Substitutions in a minibinder against a T9SS type A sorting domain-containing protein

Our target is a T9SS type A sorting domain-containing protein from Hymenobacter, and the sequence shown may be one domain of it.

Target sequence: MTLPAGVQTVQFYIVANTTAADELWTIDDVTVGSSAPLPVELTAFEALRQNNAVLLKWATASEKNNDRFSVERSADGKDFKAIATVRGSGSTTKTTSYSVTDKEPLTGLNYYRLRQIDTEGQFSYSPVRVVQVGAAAFAYPSPATNRLNVPVALASSAYRVVNSVGQTVLRGVVPASGVVEVSKLPTGSYFLQIGEGKDQVTQRFLRKD

Starting binder: SIYILIGEVPTDDLHIVIPMIAVNGFEIEDVFLDEDEGYAIAKVKFKGKEYTFKLEKEGDTVRVYLVQ

Folding the sequences together gives this model.
């Protein structure tokens, strides 16, 4: 899969096709659906960036045998880790509001979800919220297994990978593809550095099998 | 709302498309992602202007719409 082309197509569409925007509209559909009642009727789930923290807010219209919510965070939307636990209200028909502040969010993209856990240990997930804190990541994914993708605009720039004790463990030139191979690095935390001087960009990433 | 198709990405994974938005210089303010329903709503900033994108998974592609 060639990700850089799709990314540039999206940005190009916004800039180049402003005057043609009205020619590509879709008619709203009326959808009649059904859903089974959930043990928790989640009415809102928001993630609000507050400087270097993220305020997570949610509300329920009702709860049935709800023991707790686990607030989970991920860097990539796939590997979630619990960062807080909030006691539920058991069983209630009253609107209940909850909040938690993530005081140490990840730099870059932060994916959040709630894991609702009932008194019998069964669970369900909320939709995911994503907020950006600090500088946008220029390389993805993190964690990486085999490769990092960087913008093709950085092609031909020198790069290096530095380990947690400051040693350069990989160096090269960003290829035209924008793909940096990292499969030979041990599992751990690294810094990817591209360019020199004031134009150098740096990003921390995790290498994981 | 009016949905204007502005891109297609040859992937079935919304998690690939969300970081592509950020890599292209859009500052992500908030994304609502519903993997079960196969869509996302992204509020972003670019050069001082706010945009709302809808990402929809359709088979092996993710379509990106500008929401107006």
């Amino acid at each position: 899969m060639t990700l850089p082309a799709g990314v540039q197509t999206v940005q190009f569409y916004i800039v180049a096709n402003t005057t043609a925007a009205d020619e590509l509209w879709t008619i709203d559909d009326v959808t009649v659906g059904s859903s089974a009642p959930l043990p928790v009727e989640l009415t809102a789930f928001e993630a609000l960036r507050q400087n270097n923290a993220v305020l997570l807010k949610w509300a329920t219209a009702s709860e049935k045998n709800n023991d707790r919510f686990s607030v989970e965070r991920s860097a990539d939307g796939k590997d979630f880790k619990a960062i807080a636990t909030v006691r539920g209200s058991g069983s209630t028909t009253k609107t209940t509001s909850y909040s938690v502040t993530d005081k140490e969010p990840l730099t870059g993209l932060n994916y959040y979800r709630l894991r609702q856990i009932d008194t019998e240990g069964q669970f369900s997930y909320s939709p995911v919220r994503v907020v950006q804190v600090g500088a946008a990541a220029f390389a993805y994914p993190s964690p990486a297994t085999n490769r990092l993708n960087v913008p093709v605009a950085l092609a031909s720039s020198a790069y290096r990978v530095v380990n947690s004790v400051g040693q350069t463990v990989l160096r090269g030139v960003v290829p035209a593809s924008g793909v940096v191979e990292v499969s030979k690095l041990p599992t751990g935390s690294y810094f990817l550095q591209i360019g020199e001087g004031k134009d150098q960009v740096t990003q921390r990433f995790l290498r994981k099998d | 709302s009016i949905y204007i198709l502005i891109g297609e990405v040859p992937t079935d994974d919304l998690h690939i498309v969300i970081p592509m938005i950020a890599v292209n210089g859009f500052e992500i303010e908030d994304v609502f992602l519903d993997e079960d329903e196969g869509y996302a709503i992204a509020k972003v900033k670019f050069k001082g202007k706010e945009y709302t994108f809808k990402l929809e998974k359709e088979g092996d592609t993710v379509r990106v719409y500008l929401v107006q």

Every structure, contact and change in binding I describe is a computational model's prediction; none of it was observed in an experiment.

The first step is Pro19Glu, a single substitution in the binder's first helix. In the starting design, Pro19 rests against the target's Leu109. With glutamate there, predicted affinity increases, and this becomes the running best. The binder shifts in the model: Glu19 now lies against the target's Tyr140, as does binder Met20, while binder Val23 reaches Phe138 and His15 hydrogen-bonds to Tyr111. A likely reason is that proline fits poorly within a helix, because its backbone has no hydrogen to offer.

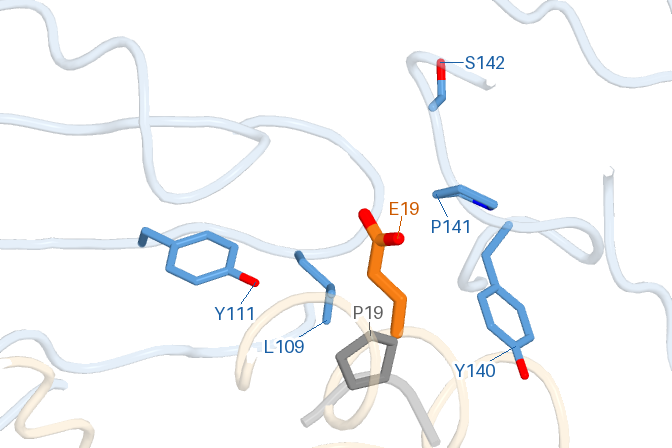
Pro19Glu in close-up, with the old side chain in gray, the new one in orange and target residues including Leu109, Tyr111 and Tyr140 in blue. Dashes in these pictures mark polar contacts in a single prediction; some don't hold up in repeat predictions, and the text doesn't count them.

Next come three substitutions together: Val23Arg in helix 1, Val31Ala in strand 2 and Glu35Asp in a loop. Val23 sits among the target's Phe138, Ala139, Tyr140 and Pro151. Val31 pairs backbone to backbone with the target's Val130 and touches its side chain, while Glu35 only grazes Gly77. The modelled interface improves, so all three are carried forward. Arg23 still covers Phe138 and Tyr140, Ala31 keeps its pairing and contact with Val130, and Asp35 has no lasting contact. Binder Ala22 gains Leu109, though Asp13 loses a salt bridge with the target's Lys78. Arginine's long chain can plausibly lie along aromatic rings, but this step cannot say which substitution helped.

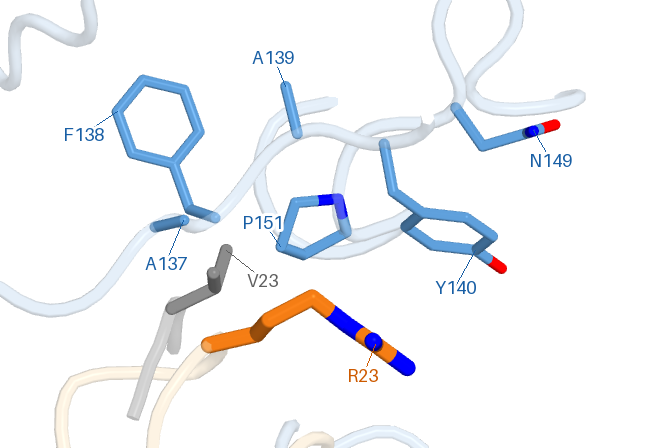
Val23Arg, shown with target residues including Phe138, Ala139, Tyr140 and Pro151.

Now Ala22Ile in helix 1, Phe32Pro in strand 2 and Gln68Leu in strand 5. Ala22 touches the target's Leu109; Phe32 covers Ile27, Pro127 and Arg129; Gln68 just brushes Met1. The combination is predicted to be severely damaging, and the running best stays. The model no longer places the binder with confidence, so there are no new contacts to interpret. Proline is a suspect, since it disrupts strands and here falls between two residues whose backbones pair with the target, but the three changes are not separated.

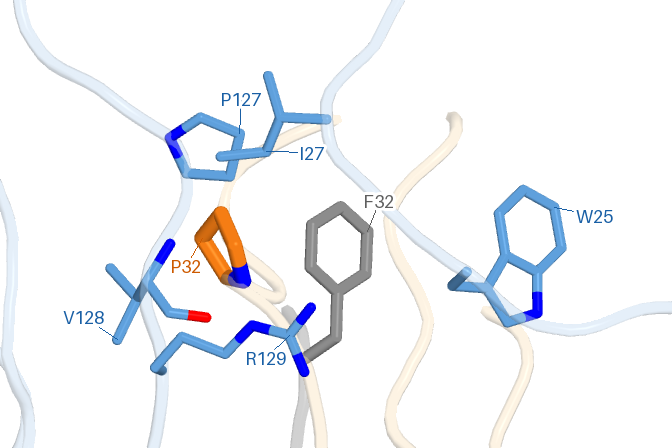
Phe32Pro laid onto the earlier design's pose, near target residues Ile27, Pro127 and Arg129.

The next step takes Leu33Tyr in strand 2, Lys54Arg in strand 4 and Tyr65Glu in strand 5. Leu33 pairs through its backbone with the target's Val128; the other two have no steady contact with the target. Predicted affinity decreases, and none is kept. Yet Tyr33 retains the pairing and adds contacts with Tyr111, Val128 and Val130. Elsewhere, Ala22 loses Leu109 and His15 exchanges Lys78 for Asp76. Perhaps the bulkier tyrosine pushes the helix off its preferred placement; more contact, in any case, does not mean a better prediction.

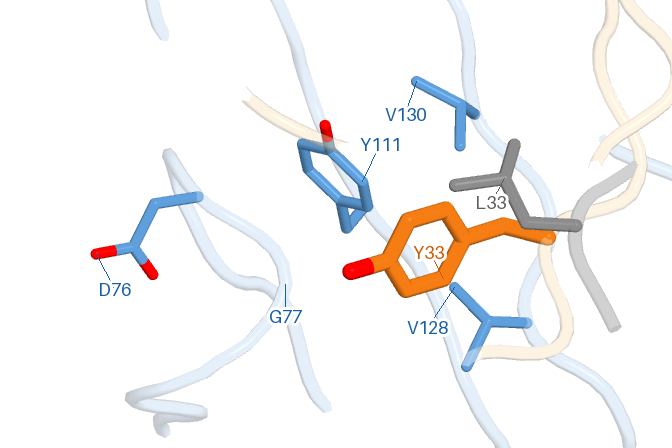
Leu33Tyr beside target residues Tyr111, Val128 and Val130.

Here is a single substitution, Ala31Val, which restores the starting residue in strand 2. Ala31 pairs with the target's Val130 and touches its side chain. Going back to valine is computed to be unfavorable, so alanine remains. Val31 keeps both interactions, but binder Ile28 loses its contact with Val130, and His15 loses its backbone hydrogen bond to Tyr111. The inference is that valine's extra bulk costs something in this close pairing. Because nothing else changed, the preference for alanine in this background is isolated.

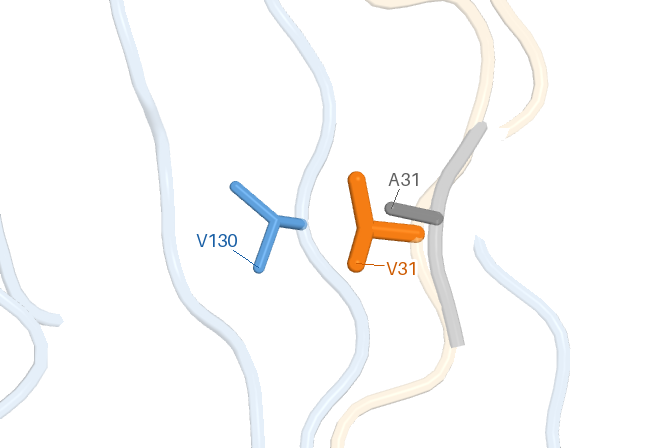
Ala31Val next to the target's Val130.

Consider Asn24Phe at the end of helix 1, Phe26Ile in strand 2 and Tyr39Gln in strand 3. Asn24 lightly touches the target's Thr9, Gln11, Pro151 and Ala153. Phe26 lies on Gly6 and Val7, and Tyr39 grazes Trp25. Predicted affinity falls sharply, the binder's placement becomes uncertain, and the running best is unchanged. Two aromatic side chains are lost from the binder while a bulky one arrives at a lightly contacted site; any of these could matter, and the step does not tell them apart.

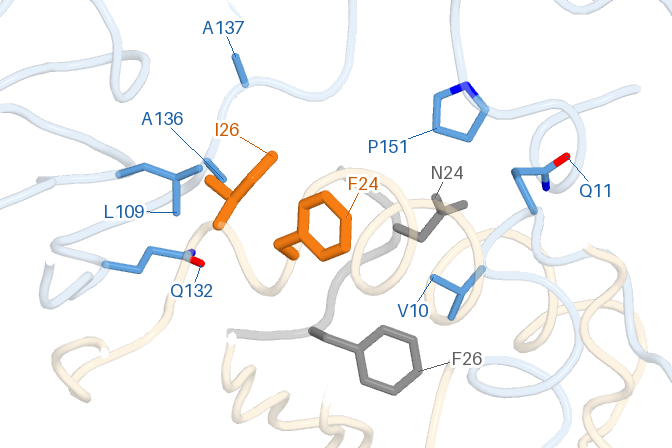
Asn24Phe and Phe26Ile laid onto the earlier design's pose, with target residues including Gln11 and Pro151.

Helix 1 changes again with Ala22Pro and Asn24Glu, joined by Leu33Val in strand 2. Ala22 touches Leu109, Asn24 has the same light contacts as before, and Leu33 contributes its backbone pairing with Val128. The modelled interface deteriorates badly, with no dependable placement, and nothing carries forward. Proline's poor fit within a helix is again a reasonable suspicion, though not an isolated cause.

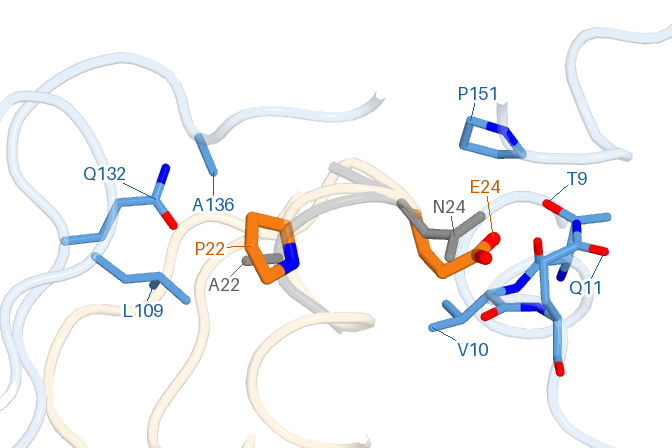
Ala22Pro and Asn24Glu laid onto the earlier design's pose, with target residues including Leu109, Gln11 and Pro151.

This step combines Arg23Tyr in helix 1, Phe26Lys in strand 2 and Val64Trp in strand 5. Arg23 covers the target's Phe138 and Tyr140, Phe26 rests on Gly6 and Val7, and Val64 meets Phe12. Together they are predicted to be highly damaging; the model loses a trustworthy pose and the running best stands. Lysine puts a charge where phenylalanine met nonpolar Val7, a plausible part of the problem, but the effects remain entangled.

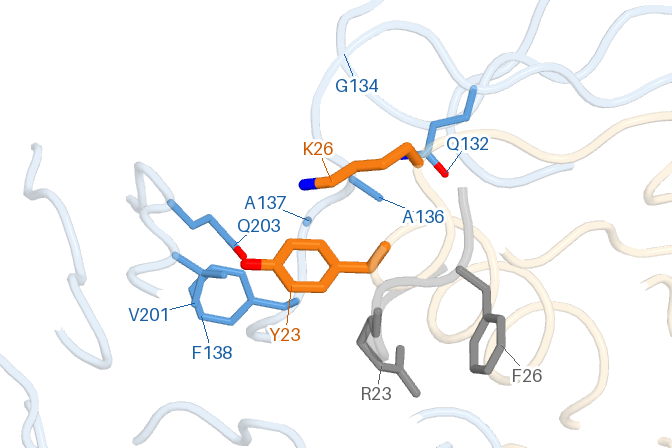
Arg23Tyr and Phe26Lys laid onto the earlier design's pose, with target residues including Phe138 and Gln132.

Take Gly7Ser in strand 1, Arg23Met in helix 1 and Glu27Asp in strand 2. Gly7 grazes the target's Phe12 and Tyr13, Arg23 covers Phe138 and Tyr140, and Glu27 forms a salt bridge with Arg49 while touching Gln132. Predicted affinity is lower, and the set is dropped. Met23 keeps both aromatic contacts and adds Pro151. Asp27 keeps the salt bridge but loses Gln132, as might be expected of a shorter side chain. Since binder Glu29 also gains a salt bridge with Arg49, the contacts do not fully explain the decline.

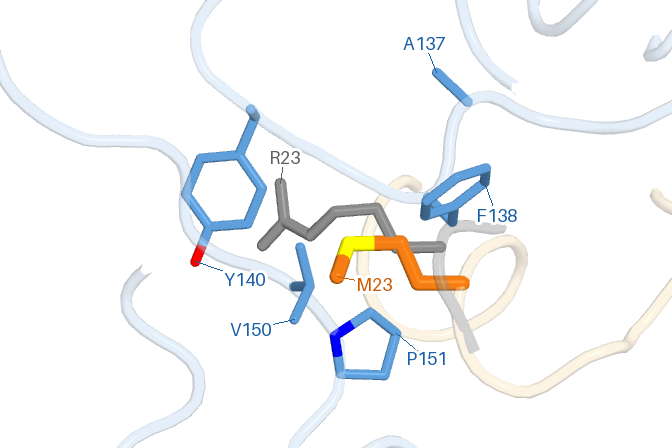
Arg23Met near target residues Phe138, Tyr140 and Pro151.

Position 27 returns with Glu27Thr, alongside Met20Leu in helix 1 and Lys54Pro in strand 4. Glu27 still has its Arg49 salt bridge and Gln132 contact, Met20 touches Gln11, and Lys54 has no steady contact. This set too is computed to be unfavorable and is not kept. Thr27 holds Gln132 but, being uncharged, cannot form the salt bridge. Glu29 picks up Arg49 instead, Leu20 moves to Tyr13, and Arg23 loses Phe138. Losing charge at position 27 may contribute, but it was not tested alone.

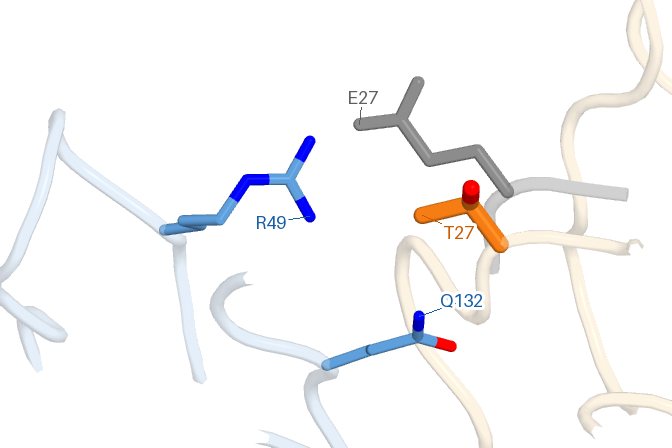
Glu27Thr beside target residues Arg49 and Gln132.

We turn to Ile2Val in strand 1, Glu29Ile in strand 2 and Tyr51Arg in strand 4. Ile2 has no steady contact, Glu29 barely reaches the target's Arg49, Val130 and Val131, and Tyr51 rests on Pro4. The trio is predicted to be tolerated, with affinity about level, so the running best stays as it is. Ile29 keeps the same faint contacts and Arg51 has none, while binder Asp13 regains its salt bridge with Lys78. Tyr51's contact may simply matter little, or its loss may be offset elsewhere.

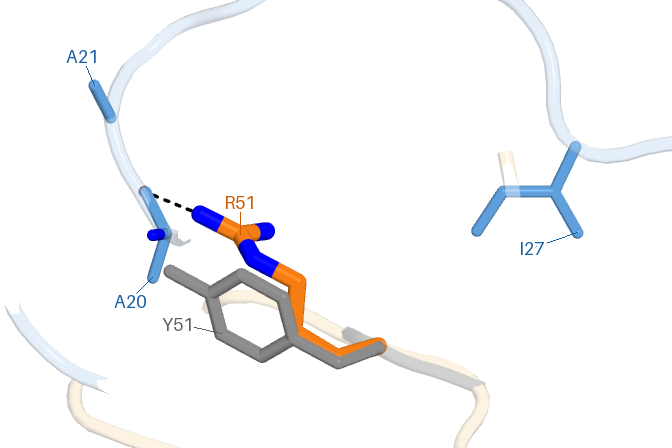
Tyr51Arg, with the old binder laid onto the new pose and target residues Ala20, Ala21 and Ile27 drawn.

Ser1Gln in the opening loop now joins two helix 1 substitutions, Glu19Val and Arg23Asn. Ser1 touches nothing steadily, Glu19 skims the target's Asp76, Leu109 and Tyr111, and Arg23 covers Phe138 and Tyr140. Predicted affinity drops by a large margin, and all three are set aside. Val19 lies against Tyr140. The side chain of Asn23 hydrogen-bonds to the backbone of Ala137 and Phe138 and touches Pro151, but no longer reaches Tyr140; Ala22 also loses Leu109. Asparagine's shorter reach may play a part, yet these contacts do not account for so large a fall.

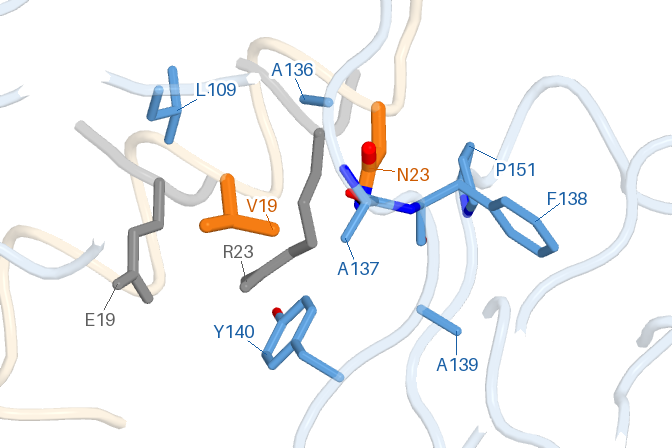
Glu19Val and Arg23Asn with target residues including Phe138, Tyr140 and Pro151.

The next three are His15Tyr in helix 1, Gly25Leu in the following loop and Phe32Leu in strand 2. His15 touches the target's Lys78 and Tyr111 and makes a backbone hydrogen bond to Tyr111. Gly25 has no steady contact, and Phe32 covers Ile27, Pro127 and Arg129. The combination is predicted to be advantageous and becomes the running best. Tyr15 lies against Gly77 and Tyr111, Leu32 keeps Pro127 and Arg129, and Leu25 gains Phe138, Leu154 and Val201. That new nonpolar contact is a natural explanation, although credit cannot be divided among the three.

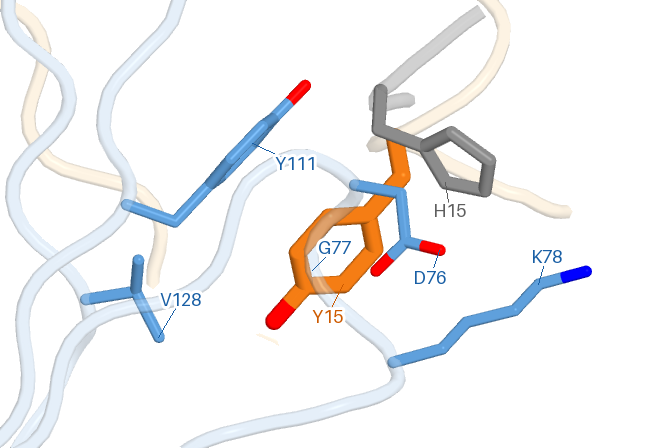
His15Tyr with target residues including Gly77, Lys78 and Tyr111.

Against that design come Tyr15Glu in helix 1, Asp30Trp in strand 2 and Glu56Gln in strand 4. Tyr15 meets Gly77 and Tyr111, Asp30 forms a salt bridge with the target's Arg129, and Glu56 sits near the like-charged Asp28. The result is a steep predicted loss, without a reliable pose, and no change is adopted. Tryptophan cannot replace Asp30's charge opposite Arg129, and glutamate gives up Tyr15's aromatic ring; either could hurt. Whether Glu56Gln alone would ease the repulsion remains untested.

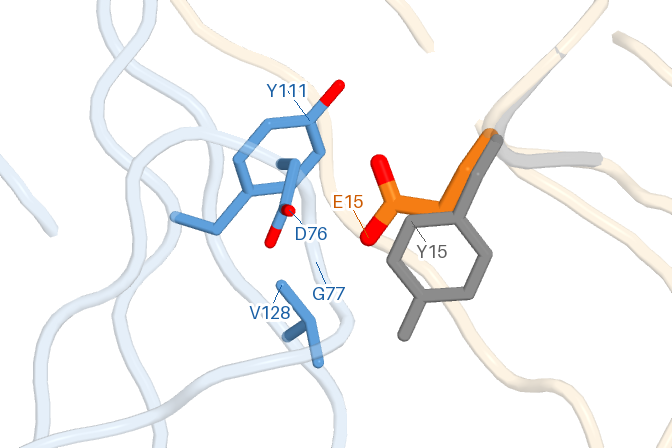
Tyr15Glu laid onto the earlier design's pose, with target residues including Gly77 and Tyr111.

Another trio: Asn24Val in helix 1, Ile28Arg in strand 2 and Lys47Arg in a loop. Asn24 grazes the target's Tyr13 and Pro151, and Lys47 grazes Asp199. Ile28 is more engaged, touching Leu109 and Val130 while its backbone hydrogen-bonds with Gln132. Predicted affinity is far lower, the pose is unreliable, and the running best holds. A charged arginine is a poor match for the nonpolar surroundings of Ile28, which makes it the likeliest contributor, though not a proven one.

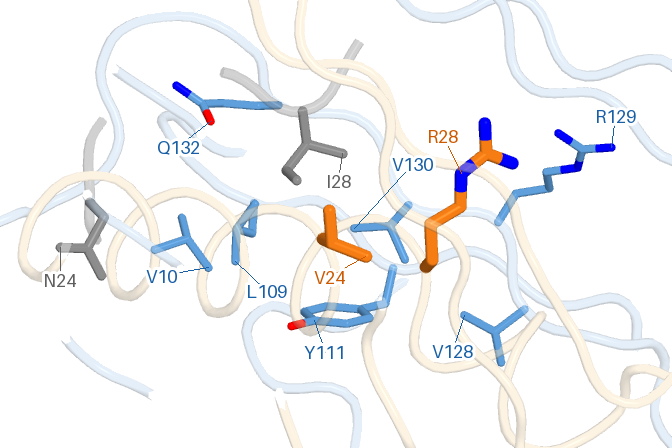
Asn24Val and Ile28Arg laid onto the earlier design's pose, with target residues including Leu109, Val130 and Gln132.

Leu5Ile is a lone substitution in strand 1, where Leu5 has no steady contact with the target. Predicted affinity is essentially unchanged, and leucine stays. Ile5 makes no steady contact either, though Glu29 gains a salt bridge with Arg49 as the pose shifts. Similar size and polarity, away from the main contacts, would fit such a small effect.

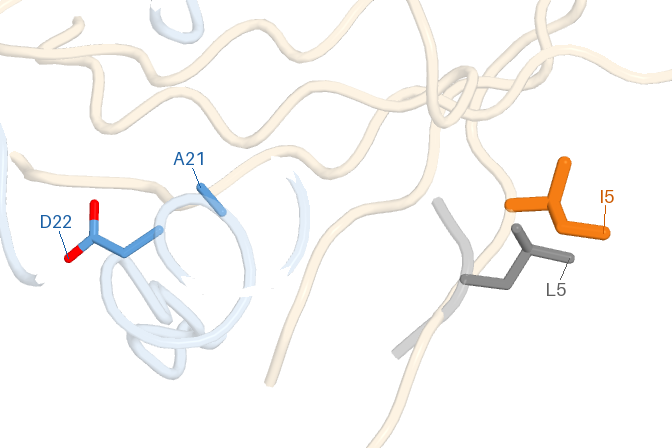
Leu5Ile with target residues Ala21 and Asp22.

Three more arrive together: Tyr3Phe and Ile6Phe in strand 1, and Val64Met in strand 5. Tyr3 lies against the target's Ile27 and Asp28, Ile6 against Leu3, and Val64 against Ile14. The set is predicted to be strongly damaging, no confident placement emerges, and all three are left behind. Each replacement is still largely nonpolar, so lost greasiness is not an obvious cause. The larger side chains at 6 and 64 may fit badly, but the contacts cannot settle it.

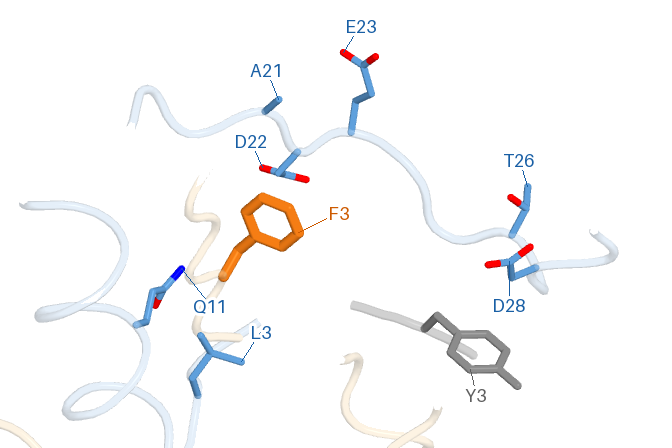
Tyr3Phe laid onto the earlier design's pose, with target residues including Leu3 and Asp28.

Asp30Asn tests strand 2 on its own. Asp30 holds a salt bridge with the target's Arg129. The swap is computed to be neutral, so the running best keeps aspartate. Asn30 gives up the charge pairing, but its side chain hydrogen-bonds to Arg129 and to the backbone of Ala47. Those polar contacts plausibly compensate.

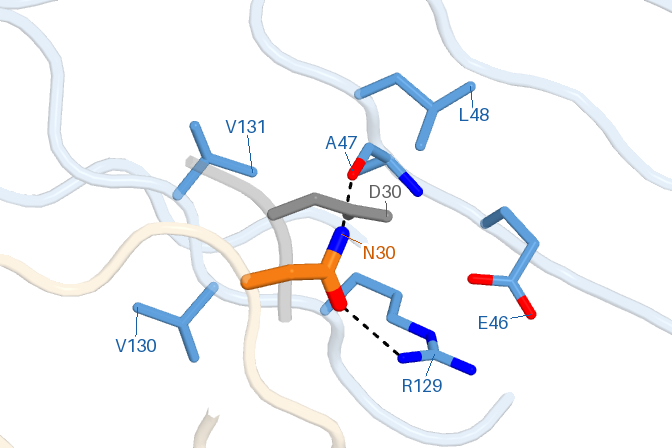
Asp30Asn with target residues including Ala47 and Arg129.

The best design overall is therefore the one reached with His15Tyr, Gly25Leu and Phe32Leu, which also carries Pro19Glu, Val23Arg, Val31Ala and Glu35Asp. Its predicted affinity is far higher than that of the starting binder.

Best design: SIYILIGEVPTDDLYIVIEMIARNLFEIEDALLDDDEGYAIAKVKFKGKEYTFKLEKEGDTVRVYLVQ

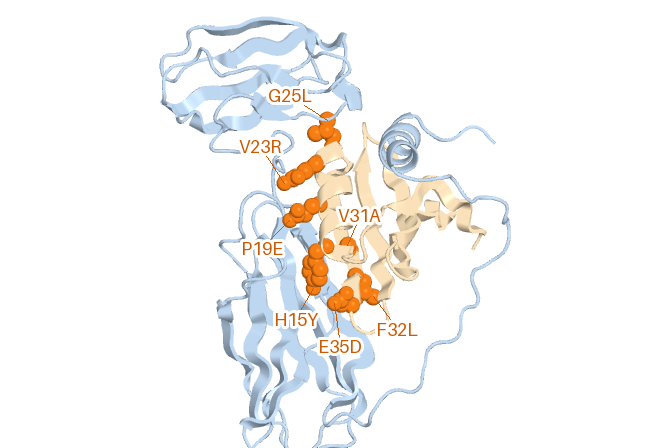
The whole final complex, with the target in pale blue, the binder in pale orange and the side chains that differ from the start as orange spheres.

So what does this target want from a binder? The predictions favor a strand 2 that pairs cleanly with the target's edge through residues 28, 31 and 33. At 31, small alanine beats valine in a direct comparison. At 28, isoleucine suits Leu109 and Val130, and at 33 leucine is the safest choice, though its alternatives were tried only in groups. Around this pairing, polar partners for the target's arginines look useful: glutamate at 27 for Arg49, and either aspartate or asparagine at 30 for Arg129.

On helix 1, glutamate is favored over proline at 19. Arginine at 23 and tyrosine at 15 suit the aromatic patches around Phe138, Tyr140 and Tyr111, and leucine at 25 suits the nonpolar pocket of Phe138, Leu154 and Val201; that support comes from combined substitutions. The predictions also advise caution with proline in the helix or the pairing strand, with charge at 26 or 28, and with changes to several contacting residues at once. Finally, adding contacts is no guarantee: tyrosine at 33 touched more of the target, and its set still scored as a weaker predicted binder.